Nanobody changes against an archaeal LysR family regulator

A helix-borne glutamate stands out on this target, an archaeal LysR family transcriptional regulator: a run of residues in the starting nanobody's CDR2 loop hydrogen-bonds to it.

Target sequence: MKLKPKFKLWLEMDGKPIIGEGKADLLMEIYETGSLSAAARNLNISYRHAHEMVSELNERCGMEIIATEVGGASGGGTRLTKKGRKLVESYLAMKDGLENWLESQTI

Starting binder: QVQLVETGGGLVQPGGSLRLSCAASGFTGIVLAMGWARQVPGKGLEWVSYIYLEGTTYYQDSVKGRFTISRDNAKSTVYLQMNSLKPEDTAVYYCATYEYNVRTREKKISWGQGTQVTVSS

The predicted pose of the binder on its target:
């Protein structure tokens, strides 16, 4: 019987969860699409749920991780701030490091 | 098809410096990270350093303080400044790119052909 270890990773600040796999996926979809509604559709979650995740992220971080641009003729959009891009990058980099370590282990 | 063009290898005396450069093209996903691995004679392939899109870095302990990685996102180019080179740094250095596909959540690592770095008196 061959077992392969897995893990779940989330980052906390002051004892509060900030970002795990679900929020990281949402941030990457916003990065790619520039649209919260498109990101929600791509992840098969409701727009309301995606909006709540964004609001929670900004509130718990005490800064803008996701910003809404007020549009003119072209309409508005949703984008990661520089801090938002850095946050998801940090999560993915940590996840990659743990995955590489686990791949070097044998059960 | 991803293409990686490496330059900057060569022969150098201990204590010397080299700067490796790698330009990447032909990727289909986000090039989330770029970096360098090396094949030391008699050992397997090992990561040396890599840098993510927004500047997060990794360095192998043996090169910290001596090597500096940087990235020019506009040119899709990664650089490795290697200072205070030691004979133990002798290896074939391979450029690598880490593409991430948001839709499939798959990662793809592409490799260059390698450039020889030799540190010898």
């Amino acid at each position: 019987m061959k077992l392969k270890p897995k893990f779940k990773l989330w980052l906390e600040m002051d004892g509060k969860p900030i970002i795990g796999e679900g929020k990281a996926d949402l941030l990457m979809e916003i990065y790619e699409t520039g649209s919260l509604s498109a990101a929600a559709r791509n992840l098969n979650i409701s727009y309301r749920h995606a909006h709540e995740m964004v609001s929670e992220l900004n509130e718990r971080c005490g800064m803008e991780i996701i910003a809404t641009e007020v549009g003119g003729a072209s309409g508005g959009g949703t984008r990661l701030t520089k801090k938002g891009r850095k946050l998801v990058e940090s999560y993915l980099a940590m996840k990659d490091g743990l995955e590489n370590w686990l791949e070097s282990q044998t059960i | 098809q991803v293409q990686l063009v490496e330059t900057g290898g060569g022969l150098v005396q201990p204590g010397g410096s080299l700067r490796l450069s790698c330009a990447a093209s032909g990727f289909t996903g986000i090039v989330l990270a770029m970096g360098w691995a090396r094949q030391v004679p008699g050992k397997g392939l090992e990561w040396v350093s890599y840098i993510y899109l927004e500047g997060t870095t990794y360095y192998q302990d043996s090169v910290k303080g001596r090597f500096t990685i940087s990235r020019d996102n506009a040119k899709s180019t990664v650089y490795l400044q290697m200072n205070s080179l030691k004979p133990e740094d002798t290896a074939v250095y391979y450029c690598a790119t880490y593409e991430y596909n948001v839709r499939t959540r798959e990662k793809k690592i592409s490799w260059g052909q390698g450039t020889q770095v030799t540190v010898s008196s």

That glutamate is E89, with numbering sequential along each chain rather than by an antibody scheme. All structures and outcomes here are model predictions, untested by experiment. Each variant alters the working design, the best binder so far.

1. Binder Y98 hydrogen-bonds to target D96, and binder R105 forms a salt bridge with target D25. What happens to predicted binding with Y98K and R105S? It improves, and this becomes the working design. K98 forms a salt bridge with D96, S105 has no lasting contact, and binder Y50 gains a hydrogen bond to target N100. The new charge pair may help, but neither change is tested alone.

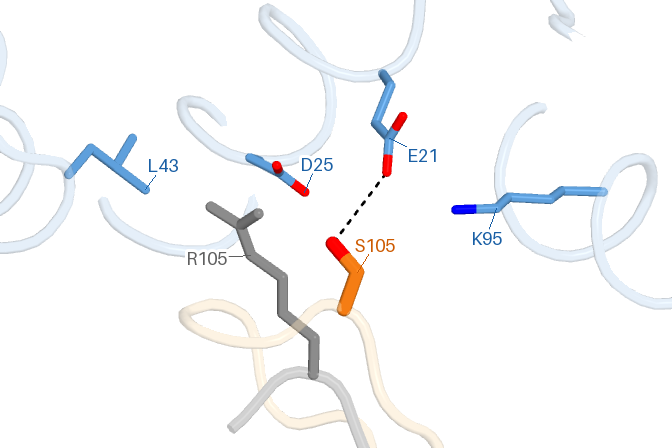
R105S near target E21, D25 and K95, with the old side chain gray, the new one orange and target residues blue. The close-ups each come from a single predicted structure, whose polar contacts are dashed; only those that persist from model to model count as bonds in the text.

2. Binder L53 rests against target Y31 and makes a backbone hydrogen bond to E89. Is the binder predicted to bind better with L53A? No, worse, so leucine stays. The binder shifts, and A53 lies against E89 without that bond. Leucine's size probably helps seat the loop.

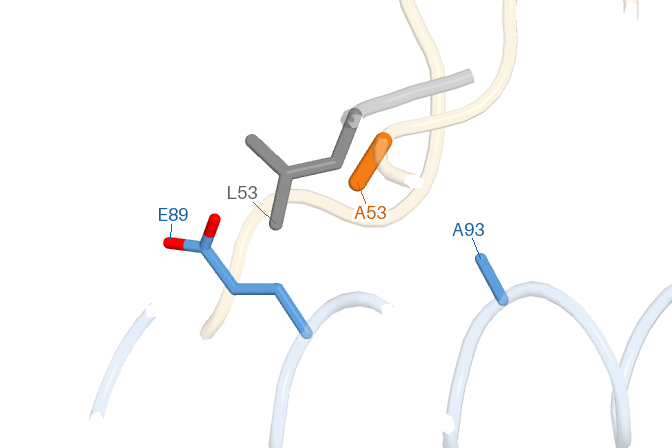
L53A near target E89 and A93, with the old binder overlaid on the new pose.

3. Binder E54 contacts target K86 and E89 and forms a salt bridge with R85, while binder R103 grazes target E29 and N42. After E54I and R103Y, is predicted binding more or less avid? Far less, it seems, and both are dropped. The variant cannot be placed reliably, so no contacts show which change is responsible.

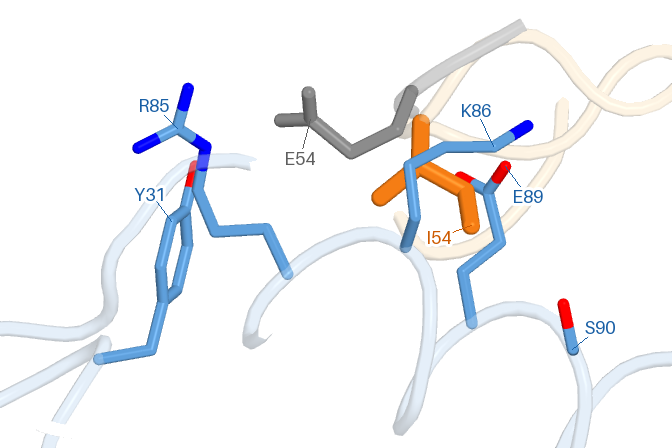
E54I overlaid on the earlier pose, near target R85, K86 and E89.

4. Binder T56 hydrogen-bonds to target K86 and E89 and presses against the latter. Does T56S make the binder stick better in the model? No, it makes binding far worse, and threonine stays. No dependable pose emerges. Serine keeps the hydroxyl, so threonine's methyl group probably supplies packing or holds that hydroxyl in position.

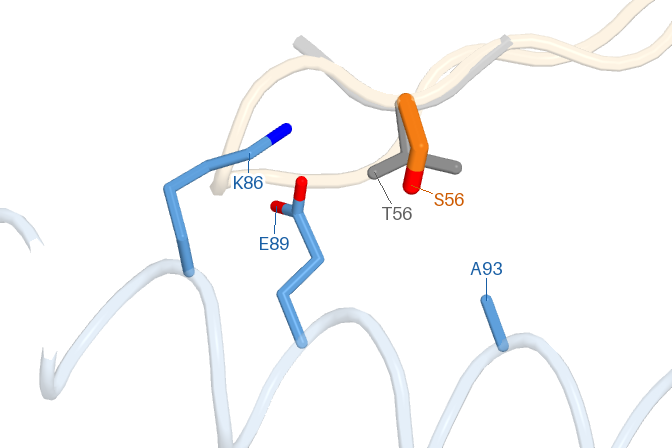
T56S overlaid on the earlier pose, near target K86, E89 and A93.

5. Binder Y50 bonds to target N100, binder E54 pairs with target R85, and binder Y100 bonds to target D25 while covering M28 and L92. What happens with Y50Q, E54H and Y100R? Predicted binding gets much weaker, and none is kept. The binder's placement becomes uncertain. Arginine may suit the nonpolar M28 and L92 poorly, though the other changes could matter as much.

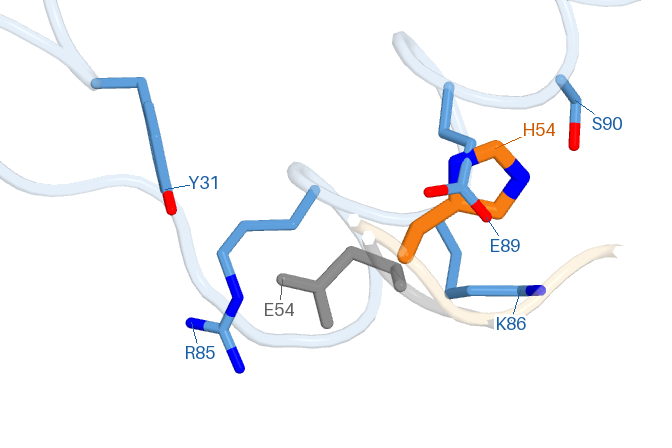
E54H overlaid on the earlier pose, near target R85, K86 and E89.

6. Binder I30 touches target M28, Y31 and E32; binder Y52 and L53 together meet target Y31, E89, A93 and D96. Is binding expected to be better with I30V, Y52R and L53Y? No, far worse, and the working design stands. The model finds no convincing arrangement, perhaps because so much packing is disturbed at once.

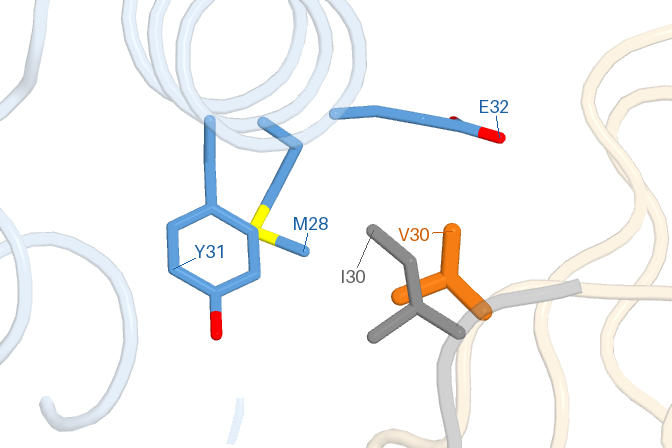
I30V overlaid on the earlier pose, near target M28, Y31 and E32.

7. Binder E54 has a salt bridge to target R85 and a backbone hydrogen bond to E89. After E54N, is modelled binding more or less avid? Apparently neither, so glutamate stays. In a shifted pose, N54 touches target E89 and hydrogen-bonds to S90. The salt bridge seems replaceable when other contacts compensate.

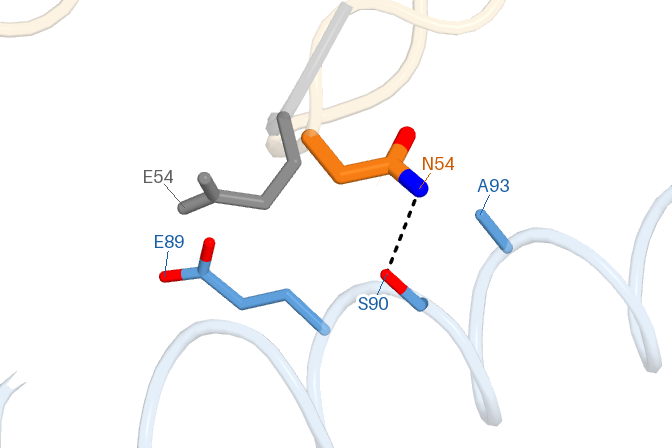
E54N near target E89, S90 and A93, with the old binder overlaid on the new pose.

8. Binder L53 meets target Y31 and E89, and binder T56 bonds to target K86 and E89. Do L53K and T56N make the binder stick better? No, predicted binding is far worse, and both are discarded. There is no trustworthy pose to inspect, but the result fits the sensitivity each position shows alone.

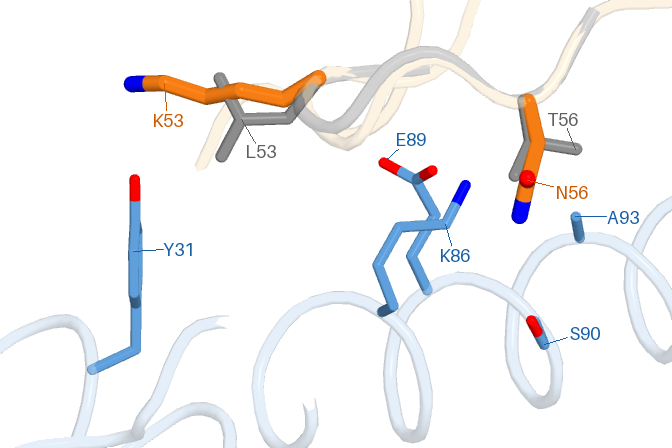
L53K and T56N overlaid on the earlier pose, near target Y31, K86 and E89.

9. Binder V102 sits against target D25, M28 and E29. What happens to predicted binding with V102T? It improves greatly, and the change joins the working design. T102 still touches D25 and E29 and now hydrogen-bonds to E29, while binder R103 gains a bond to the backbone of target N42. Threonine keeps valine's branched shape but swaps a methyl for a hydroxyl, which likely suits these acidic neighbors.

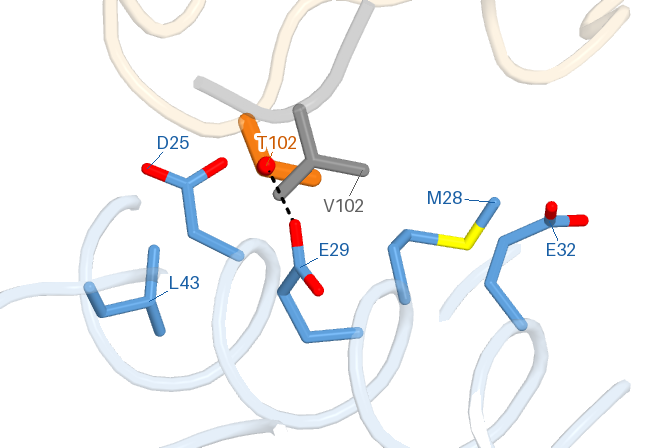
V102T near target D25, M28 and E29.

10. Binder R103 bonds to target N42, binder S105 now meets target E21, D25 and K95, and binder K107 pairs with target D96 and E99. Is binding predicted to be better with R103Q, S105Y and K107Y? No, far worse, so none is kept. Q103 loses steady contact, Y105 lies against N42, and Y107 only brushes target L92. The lost hydrogen bonds and charge pairs together are a plausible cause.

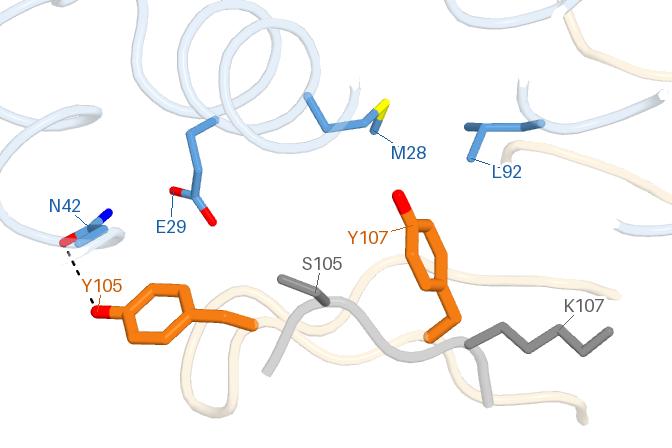
S105Y and K107Y with target M28, E29, N42 and L92, the old binder overlaid on the new pose.

11. Binder G55 makes a backbone hydrogen bond to target E89. After G55D, is computed binding more or less avid? It looks unchanged, and glycine stays. The pose shifts, leaving D55 just within reach of target K82 and R85. New packing, including binder L32 against target M28, may offset hydrogen bonds lost by binder Y50 and Y52.

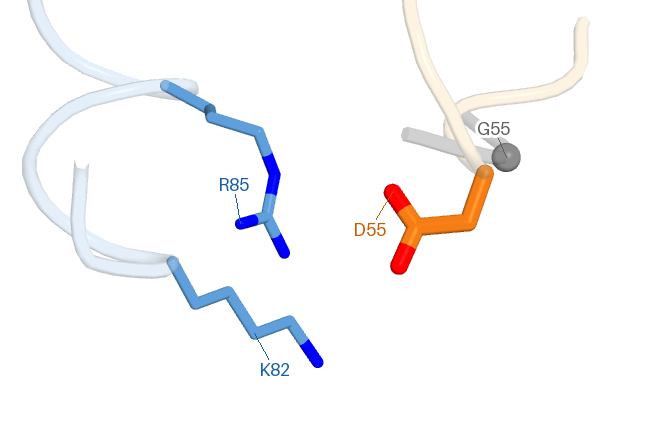
G55D near target K82 and R85, with the old binder overlaid on the new pose.

12. Binder R103 leans on target N42 and hydrogen-bonds to its backbone. Does R103N make the binder stick better? No, it makes predicted binding much worse, so arginine remains. N103 finds no steady partner, and binder Y100 loses its bond to target D25. Asparagine probably lacks the reach of arginine's long, charged side chain.

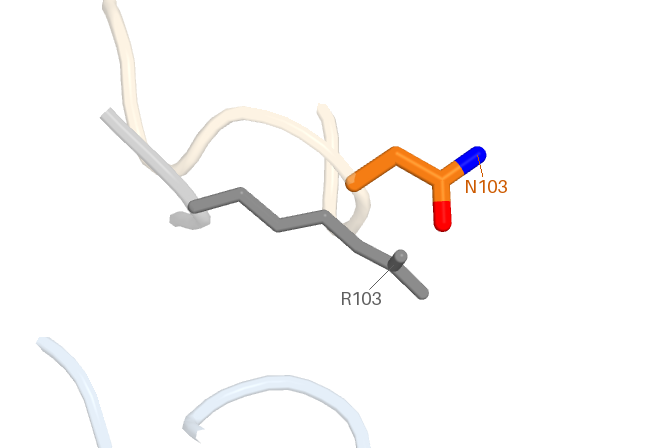
R103N, with the old binder overlaid on the new pose and no target residue near enough to draw.

13. Binder K107 forms salt bridges with target D96 and E99 and bonds to N100. What happens to predicted binding with K107Y? Nothing really, and the change is not adopted. Y107 lies along target K95, D96 and E99 and hydrogen-bonds to the backbone of L92 and D96. These contacts apparently make up for the lost charge pairs.

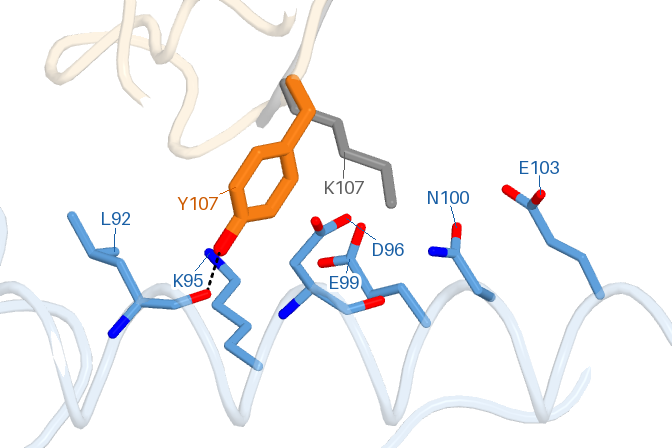
K107Y near target L92, K95, D96 and E99.

14. Binder Y50, R103 and S105 hydrogen-bond to target N100, N42 and D25, respectively. Is binding expected to be better with Y50F, R103S and S105I? No, far worse, and the working design stands. None of the new residues holds a contact, and the shifted binder loses backbone bonds from G55 and T56 to target E89. Given R103N, losing arginine plausibly contributes.

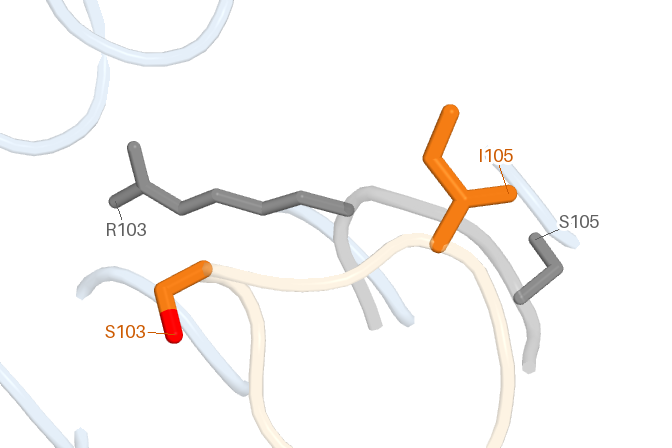
S105I and R103S, with the old binder overlaid on the new pose and no target residue near enough to draw.

15. Binder G55 bonds to target E89, binder T57 has no regular partner, and binder K107 pairs with target D96 and E99. After G55D, T57I and K107E, is predicted binding more or less avid? More, it seems, and all three enter the working design. The pose shifts and D55 forms a salt bridge with target R85, but I57 makes no steady contact and E107 sits near the like-charged D96. Since G55D alone makes little difference, the contacts do not fully explain the gain.

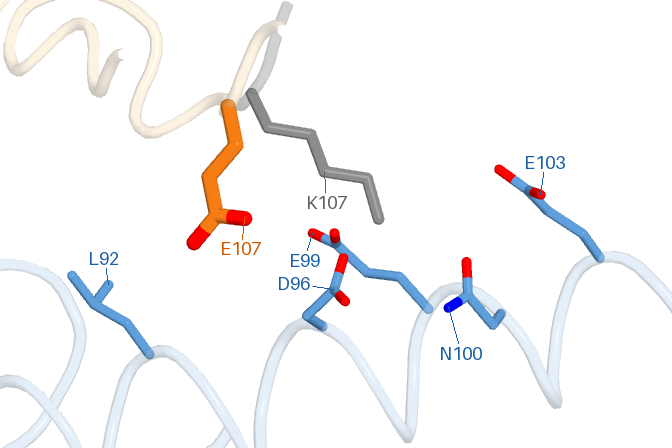
K107E near target D96, E99 and N100.

16. Binder Y52 rests on target E89, while binder T102 touches target D25 and bonds to E29. Do Y52I and T102Q make the binder stick better? No, modelled binding is far worse, and both are dropped. I52 meets target L92 and A93; Q102 keeps the E29 bond but leaves D25, and binder R103 loses its bond to target N42. The longer glutamine may displace CDR3, though Y52I could also be responsible.

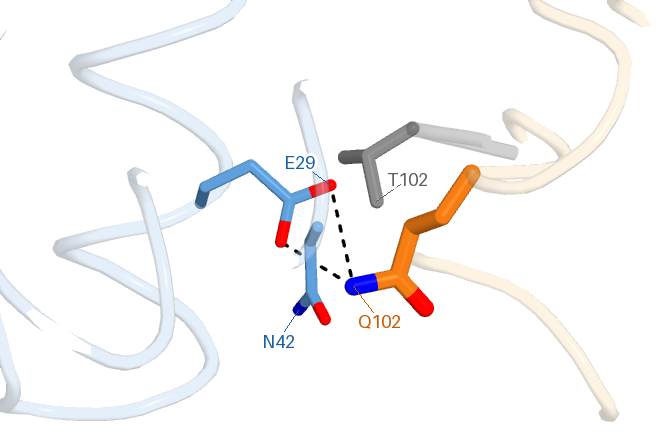
T102Q near target E29 and N42, with the old binder overlaid on the new pose.

17. Binder L32 touches target M28 and L92, binder L53 touches target Y31 and R85, and binder D55 pairs with R85. What happens with L32Y, L53Y and D55I? Predicted binding gets weaker, so none is kept. In a shifted pose, Y32 bonds to target D96, Y53 spreads over target M28, Y31, V88 and E89, and I55 meets target R85, K86 and E89. The added bulk may not repay the lost salt bridge, but the contacts do not settle this.

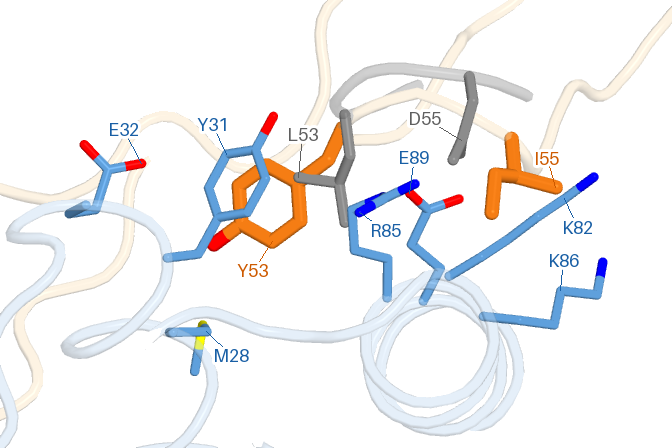
L53Y and D55I near target M28, Y31, R85, K86 and E89.

The best design overall is variant 15, which carries G55D, T57I, Y98K, V102T, R105S and K107E. Its interface is modelled with confidence, and it is predicted to bind far better than the starting nanobody.

Final binder: QVQLVETGGGLVQPGGSLRLSCAASGFTGIVLAMGWARQVPGKGLEWVSYIYLEDTIYYQDSVKGRFTISRDNAKSTVYLQMNSLKPEDTAVYYCATKEYNTRTSEEKISWGQGTQVTVSS

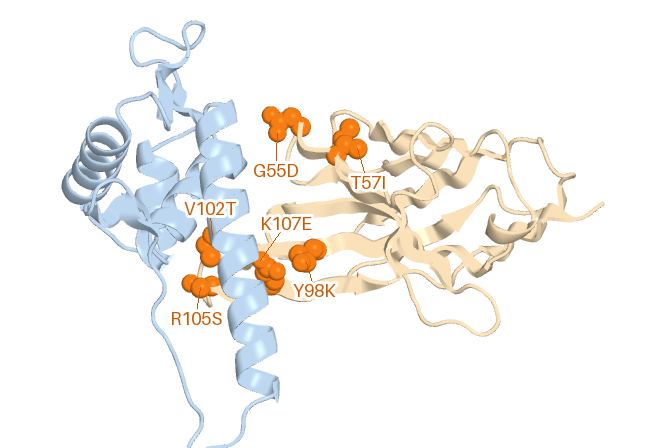
The final complex, with the target pale blue, the binder pale orange and side chains that differ from the start as orange spheres.

Against this target, the predictions favor nonpolar packing bordered by well-placed hydrogen bonds. Binder I30, L32, L53 and Y100 cover target M28, Y31 and L92, with leucine preferred to alanine at 53. Facing the target's glutamates, the favored side chain is small, branched and hydroxyl-bearing: binder T56 at E89 and binder T102 at E29. Binder position 103 appears to need arginine's reach to the backbone of target N42. Binder Y100 and S105 offer hydrogen bonds to target D25, and the acidic binder D55 complements target R85.

Salt bridges alone are a poor guide, since the binder gives them up in E54N and K107Y at little predicted cost. The predictions disfavor trimming binder L53, T56 or R103, and every combination tried that replaces one of them also fares worse.